# Shaping a minibinder to a DUF5071 domain

How can a binder cover a greasy patch while accommodating the charges around its rim? That is the problem posed by this site on a DUF5071 domain-containing protein from Nonomuraea. The target presents hydrophobic residues, including phenylalanine, leucine and isoleucine, bordered by acidic side chains and a methionine-rich N-terminal loop.

Target sequence: MMMPGIEPIFDSLIDFLRAGTWPESREVLAARPHLLDPVAKLIVSAIVDDPDLPLLVYPEMDDRRAAKLLRMHECLLTRCREVGVGRAFDEMIRDRPRDG

Starting design, 86 residues: RRRRRRRERRRRRDTMILYISVARFLLRKAKEEIPFLARALADDDDDGGDSGERRRALGENIKYLASLVAHLEELIERAEEEEARA

The predicted pose of the binder on its target:
Amino acid sequence: MMMPGIEPIFDSLIDFLRAGTWPESREVLAARPHLLDPVAKLIVSAIVDDPDLPLLVYPEMDDRRAAKLLRMHECLLTRCREVGVGRAFDEMIRDRPRDG
Amino acid sequence: RRRRRRRERRRRRDTMILYISVARFLLRKAKEEIPFLARALADDDDDGGDSGERRRALGENIKYLASLVAHLEELIERAEEEEARA
């Protein structure tokens, strides 16, 4: 039973979400493959669904931008599980709209 | 000039609040998933040659989720006691 893994997954997820740039986020994920556990995606979904939580992750953004960035991370985690980290990030960067 | 320490303390407080909210979400989902898996286990009993391994996997997932529920209840209780002192 590997139940105590929630605490490391949460800590790693916060580092992943707050990395600042997509290359930095990729480095966090590559170093911490436990972020591919489905629980990590569920946590991001929970944060996005609660209007009070996104600003706790990104306190310097407005609500809409914070939620959008969280949804991008959620989709990215899902895609990483489907096609692998390298391909998922390549797709994200190629198809990503303007940063900002 | 230690404004970075104040910002870091605020971030840690925000992260703790987030942690509690996320733990409560996970607790709710784990509690909801258990009966869903129990129903899948009951329905899987009819046919299929590989049902023995599938039943074992479902049982192990239920056991895992029950342990997760207990762990999350402890974590939430400790975290809320710590926050309540603030």

The binder approaches the site with two helices. Each variant is compared with the parent, meaning the best design so far, and every substitution is in the binder. All structures and outcomes here come from computer prediction, not laboratory measurement.

## 1. S67E

What happens when helix 2 gains an acid? Binder Ser67 only grazes target Met3. S67E is predicted to leave the complex about as stable as before, so the parent stays. Glu67 reaches target Met1, while binder Leu26 loses target Ile43, and the changes may offset each other.

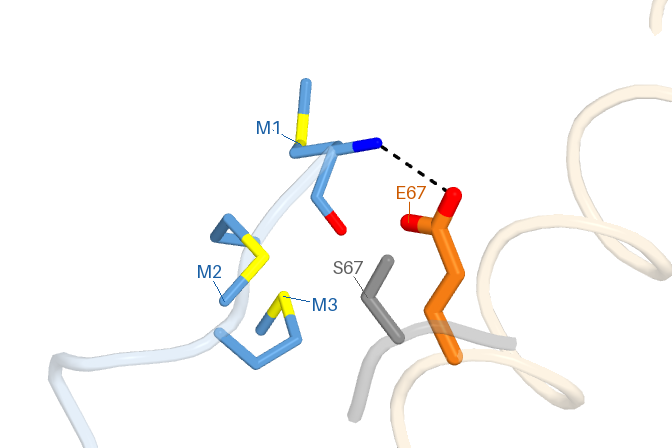
S67E with target Met1, Met2 and Met3; close-ups show the old side chain in gray, the new in orange and target residues in blue. Throughout, dashed lines are the polar contacts of just the one model drawn; a bond that most other predictions lack is treated as absent in the text.

## 2. A86V

Does a larger final residue matter? Binder Ala86 lies in the terminal loop, with no steady target contact. A86V has essentially no predicted effect and is not kept. Valine makes no lasting contact either, so its extra bulk probably goes unused.

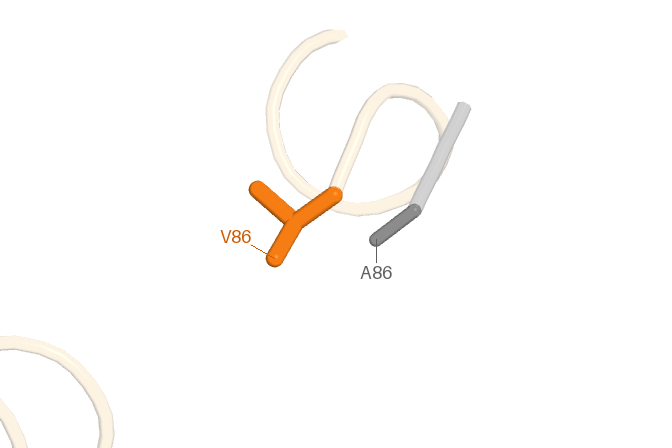
A86V, with no target residue near enough to draw.

## 3. L26I

Can isoleucine stand in for leucine? Binder Leu26, in helix 1, rests against target Ile6 and Ile43. L26I is predicted to destabilize the complex and is dropped. The variant cannot be placed reliably on the target, so its contacts are unknown. Isoleucine branches closer to the backbone, which may spoil the fit.

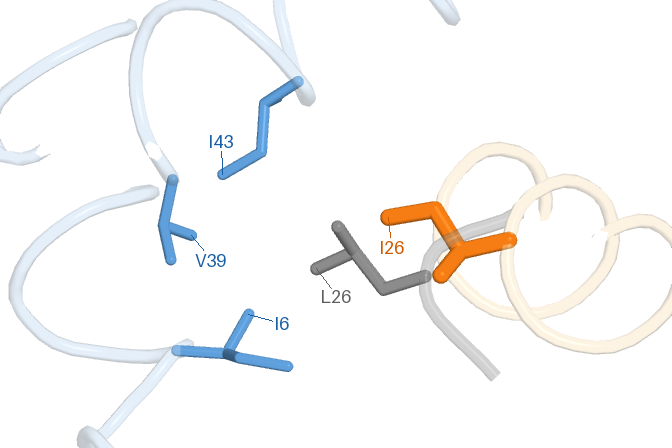
L26I with target Ile6, Val39 and Ile43.

## 4. F25S

What follows when a ring gives way to a small polar group? Binder Phe25, in helix 1, lies against target Leu42 and Ala46. Predicted stability hardly moves with F25S, and the parent stays.

Ser25 keeps Ala46 and hydrogen-bonds to target Asp50, while binder Lys29 forms a salt bridge with target Asp49. These polar gains may compensate for the missing ring and for contacts lost by binder Asp14 and Thr15.

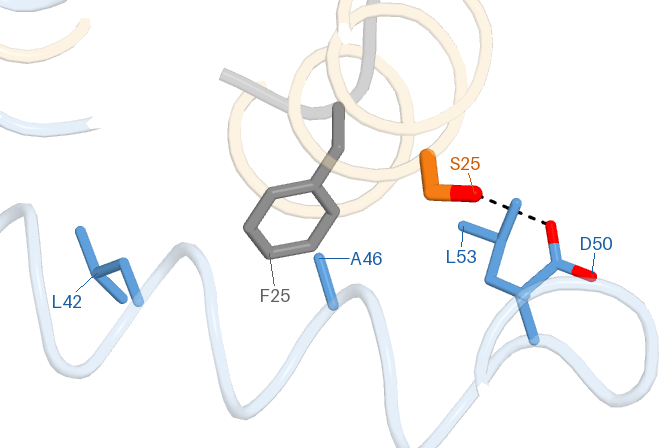
F25S with target Leu42, Ala46, Asp50 and Leu53.

## 5. L26A

How does position 26 respond to a shorter side chain? L26A trims the binder leucine that meets target Ile6 and Ile43. It is predicted to destabilize the complex and is discarded. Again, no dependable pose emerges. Taken with L26I, this suggests that both leucine's reach and its shape matter.

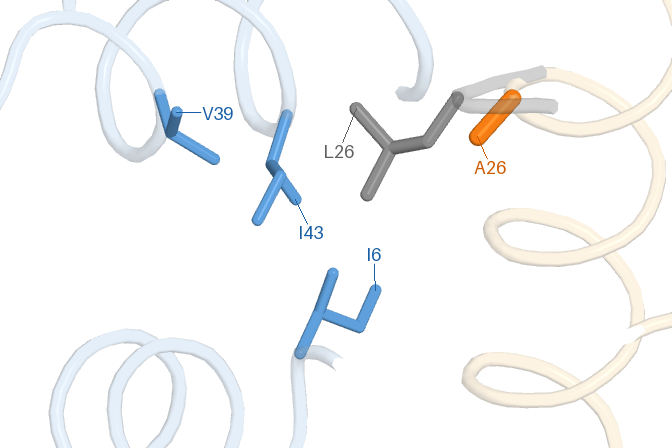
L26A with target Ile6, Val39 and Ile43.

## 6. S67G

What if position 67 has no side chain? S67G removes the binder serine that brushes target Met3. The prediction is about level with the parent, which stays. Gly67 has no steady contact, and target Glu7 trades packing against binder Leu75 for a hydrogen bond with binder Tyr19. Serine seems to contribute little in this pose.

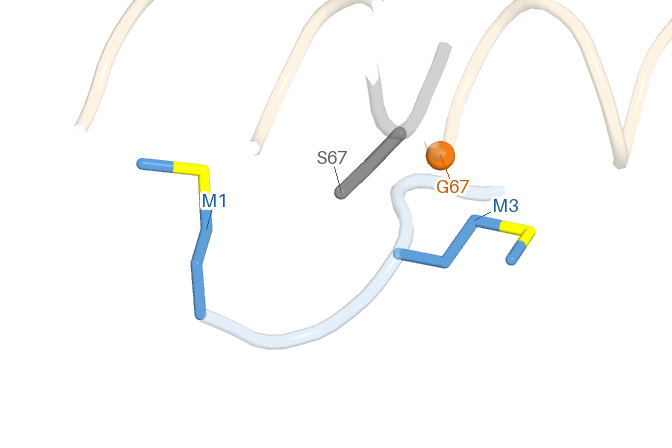
S67G with target Met1 and Met3.

## 7. Y19H

Can one ring replace another? Binder Tyr19, in helix 1, leans on target Glu7 and Phe10. Y19H is predicted to destabilize the complex and is set aside. With no trustworthy pose, the reason is uncertain, but histidine's smaller, more polar ring may cover Phe10 less well.

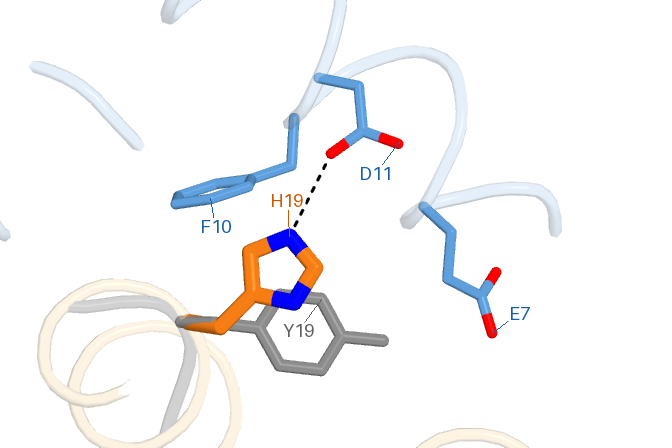
Y19H with target Glu7, Phe10 and Asp11.

## 8. L72A

What does shortening a leucine in helix 2 do? Binder Leu72 has no steady contact with the target. L72A is predicted to stabilize the complex greatly, and this variant becomes the parent.

Ala72 makes no steady contact either, but the pose shifts. Binder Lys29, Ala66 and Ala70 now meet target Leu42, Met3 and Ile6, respectively. Binder Thr15 lets go of target Phe10 and Arg18, and binder Val22 leaves target Ile47. The effect appears indirect: less bulk may let the helices settle differently against the site.

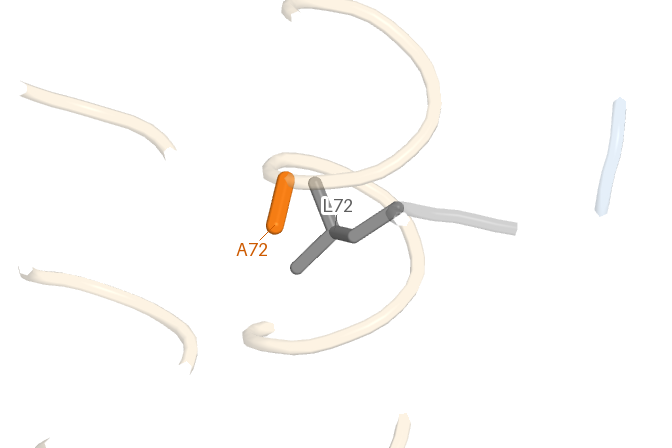
L72A, with no target residue within drawing range.

## 9. E73D

Does the length of a neighboring acid count? Binder Glu73, in helix 2, has no lasting target contact. E73D makes little difference to predicted stability and is not adopted. Aspartate keeps the charge and likewise engages nothing on the target, which probably explains the tie.

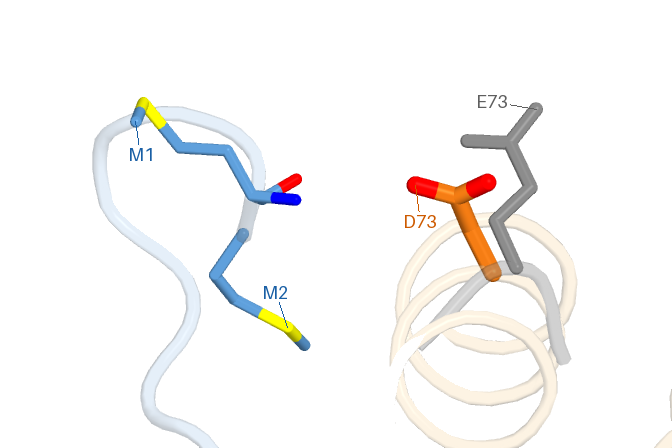
E73D with target Met1 and Met2.

## 10. H71F

How does a fully hydrophobic ring fare at position 71? In the current parent, binder His71 of helix 2 nestles against target Ile6, Ile9 and Val39. H71F is predicted to destabilize the complex, so histidine stays.

Phe71 keeps Ile6 and Val39 but exchanges Ile9 for Met3. Despite some gains along helix 1, binder Leu26 loses target Ile43 and binder Lys29 loses target Leu42. The larger ring may fit this corner less well and disturb packing elsewhere.

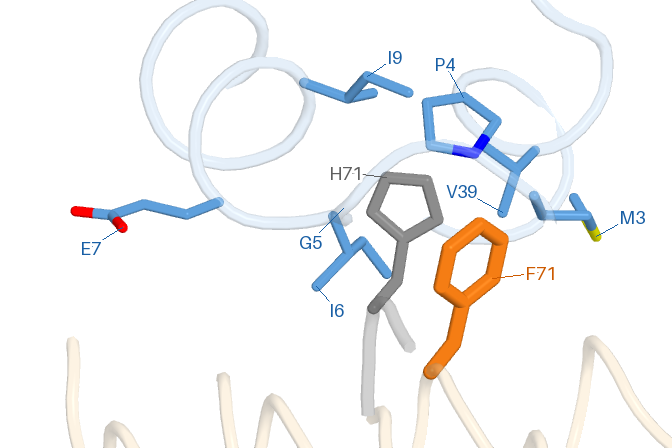
H71F with nearby target residues, including Met3, Ile6, Ile9 and Val39.

## 11. L75I

Does branching matter in helix 2? Binder Leu75 sits against target Phe10. The prediction for L75I is a less stable complex, and leucine is retained. Ile75 still touches Phe10 and helix 1 gains contacts, but binder His71 loses target Ile6 and binder Ala66 loses target Met3. Branching near the backbone may nudge helix 2 away from the target's N-terminal loop.

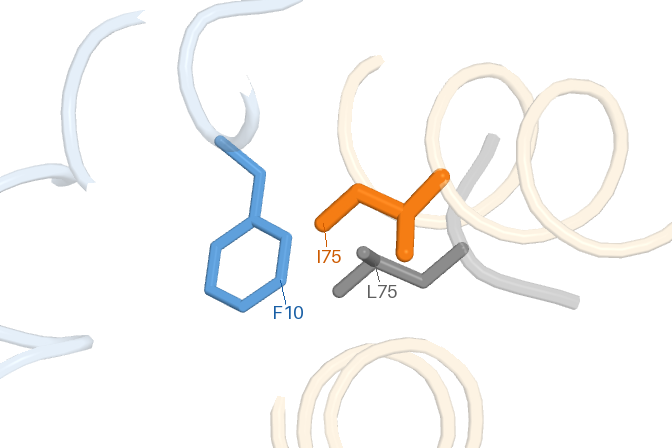
L75I with target Phe10.

## 12. L68M

What does an unbranched, flexible side chain do at position 68? Binder Leu68, in helix 2, now only skims target Val39 and Leu42. L68M is predicted to stabilize the complex and is carried forward.

Met68 packs against Leu42, probably helped by its longer reach. Helix 1 also gains contacts: binder Val22 meets target Ala46, binder Phe25 meets target Asp49, and binder Arg28 forms a salt bridge with that same aspartate.

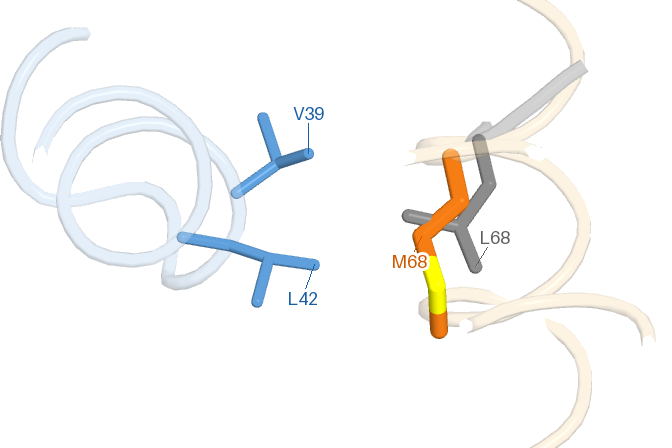
L68M with target Val39 and Leu42.

## 13. F25Y

What does a hydroxyl on the ring at position 25 change? Binder Phe25 now touches target Leu42, Ala46 and Asp49. F25Y is predicted to stabilize the complex, giving a new parent.

Tyr25 keeps those partners and adds target Ser45, although binder Val22 loses target Phe10. A ring with a polar tip plausibly suits this boundary between greasy and polar surface, though no hydrogen bond from it is seen. Serine's earlier tie also fits a position that accepts polarity.

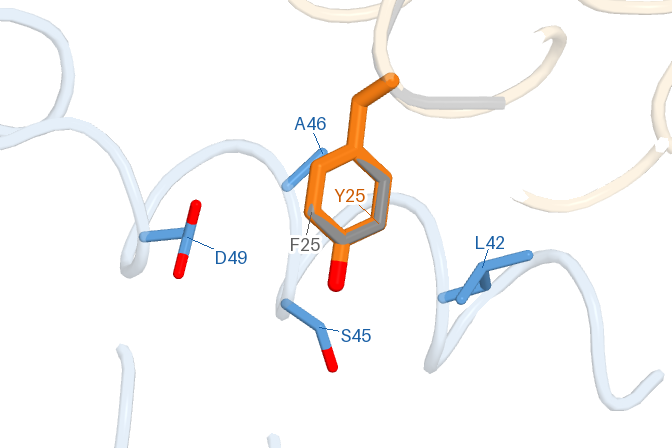
F25Y with target Leu42, Ser45, Ala46 and Asp49.

## 14. Y19M

Can a flexible chain do the job of a ring? Binder Tyr19 now rests on target Phe10. Y19M is predicted to destabilize the complex severely and is dropped.

Met19 touches Glu7 and Phe10, but the pose shifts and binder Tyr25 loses target Leu42 and Ser45. Since histidine also fared poorly, tyrosine's broad ring may be what holds helix 1 in position.

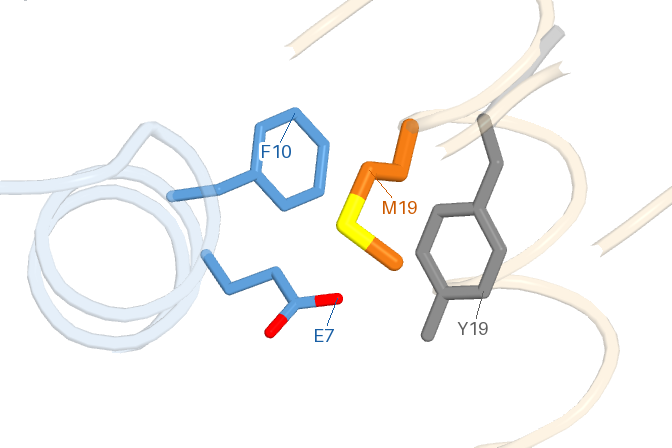
Y19M with target Glu7 and Phe10.

## 15. S67E

How does glutamate at position 67 behave in the current parent? Binder Ser67 now lightly touches target Ile6 and Val39. This time S67E is predicted to destabilize the complex sharply, and serine stays.

The pose shifts and Glu67 meets target Met3. Binder Leu26, Lys29 and Tyr64 lose target Ile43, Leu42 and Pro38, respectively. Position 67 had come to face hydrophobic residues, where a larger, charged group is probably hard to accommodate. A substitution tolerated in one pose can be costly in another.

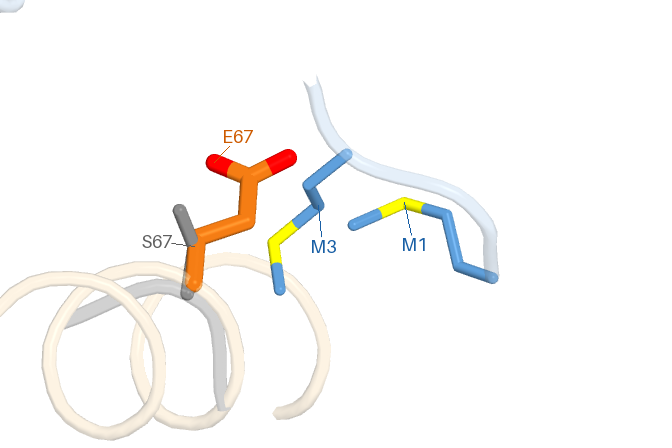
S67E with target Met1 and Met3, with the old binder laid onto the new pose.

## 16. I76R

What happens when a helix 2 isoleucine becomes charged? Binder Ile76 makes no steady target contact. I76R brings a large predicted destabilization and is not kept.

Arg76 also lacks a steady contact. Binder His71 loses target Met2 and binder Leu18 gains target Leu56, which hardly explains so large an effect. Isoleucine may support the binder's own fold.

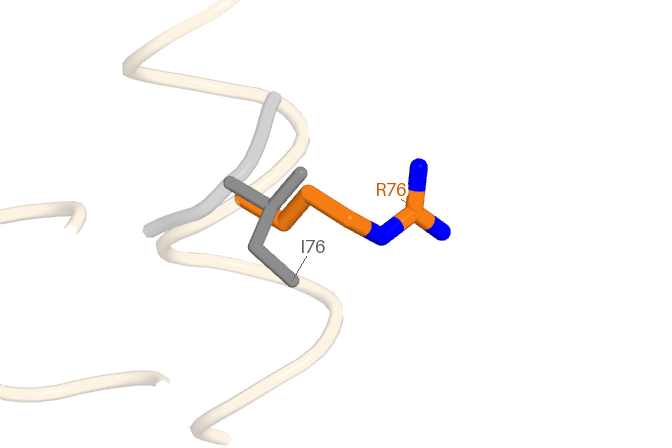
I76R, with no target residue close enough to show.

## The resulting design

The best design carries L72A+L68M+F25Y. Its complex is predicted to be far more stable than the starting one, and its interface is modelled with confidence.

Final sequence: RRRRRRRERRRRRDTMILYISVARYLLRKAKEEIPFLARALADDDDDGGDSGERRRALGENIKYLASMVAHAEELIERAEEEEARA

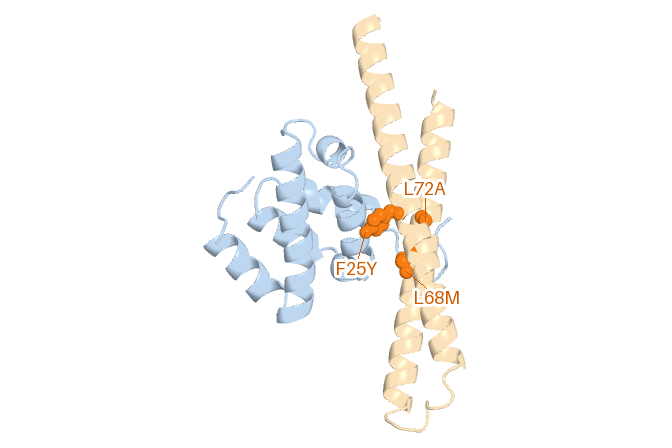
The whole final complex, with the target in pale blue, the binder in pale orange and the side chains that differ from the start as orange spheres.

## What this target wants

The predictions favor hydrophobic packing across the center of the site. Binder Leu18, Tyr19 and Leu75 cover target Phe10, while binder Val22, Leu26 and Met68 cover target Leu42, Ile43 and Ala46 between them. Among the residues tried, they prefer tyrosine at binder position 19, leucine at 26 and 75, and flexible methionine at 68.

At the edges, they favor rings with some polarity: binder Tyr25 beside target Ser45 and Asp49, and binder His71 against target Ile6, Ile9 and Val39. Binder Arg78 also pairs with target Asp11, though no variant tests its contribution. Without steady target contact, small Ala72 and hydrophobic Ile76 still appear to matter indirectly.

The predictions argue against histidine or methionine at binder position 19, isoleucine or alanine at 26, phenylalanine at 71, isoleucine at 75 and arginine at 76. They also disfavor glutamate at 67 once that position faces the target's hydrophobic surface.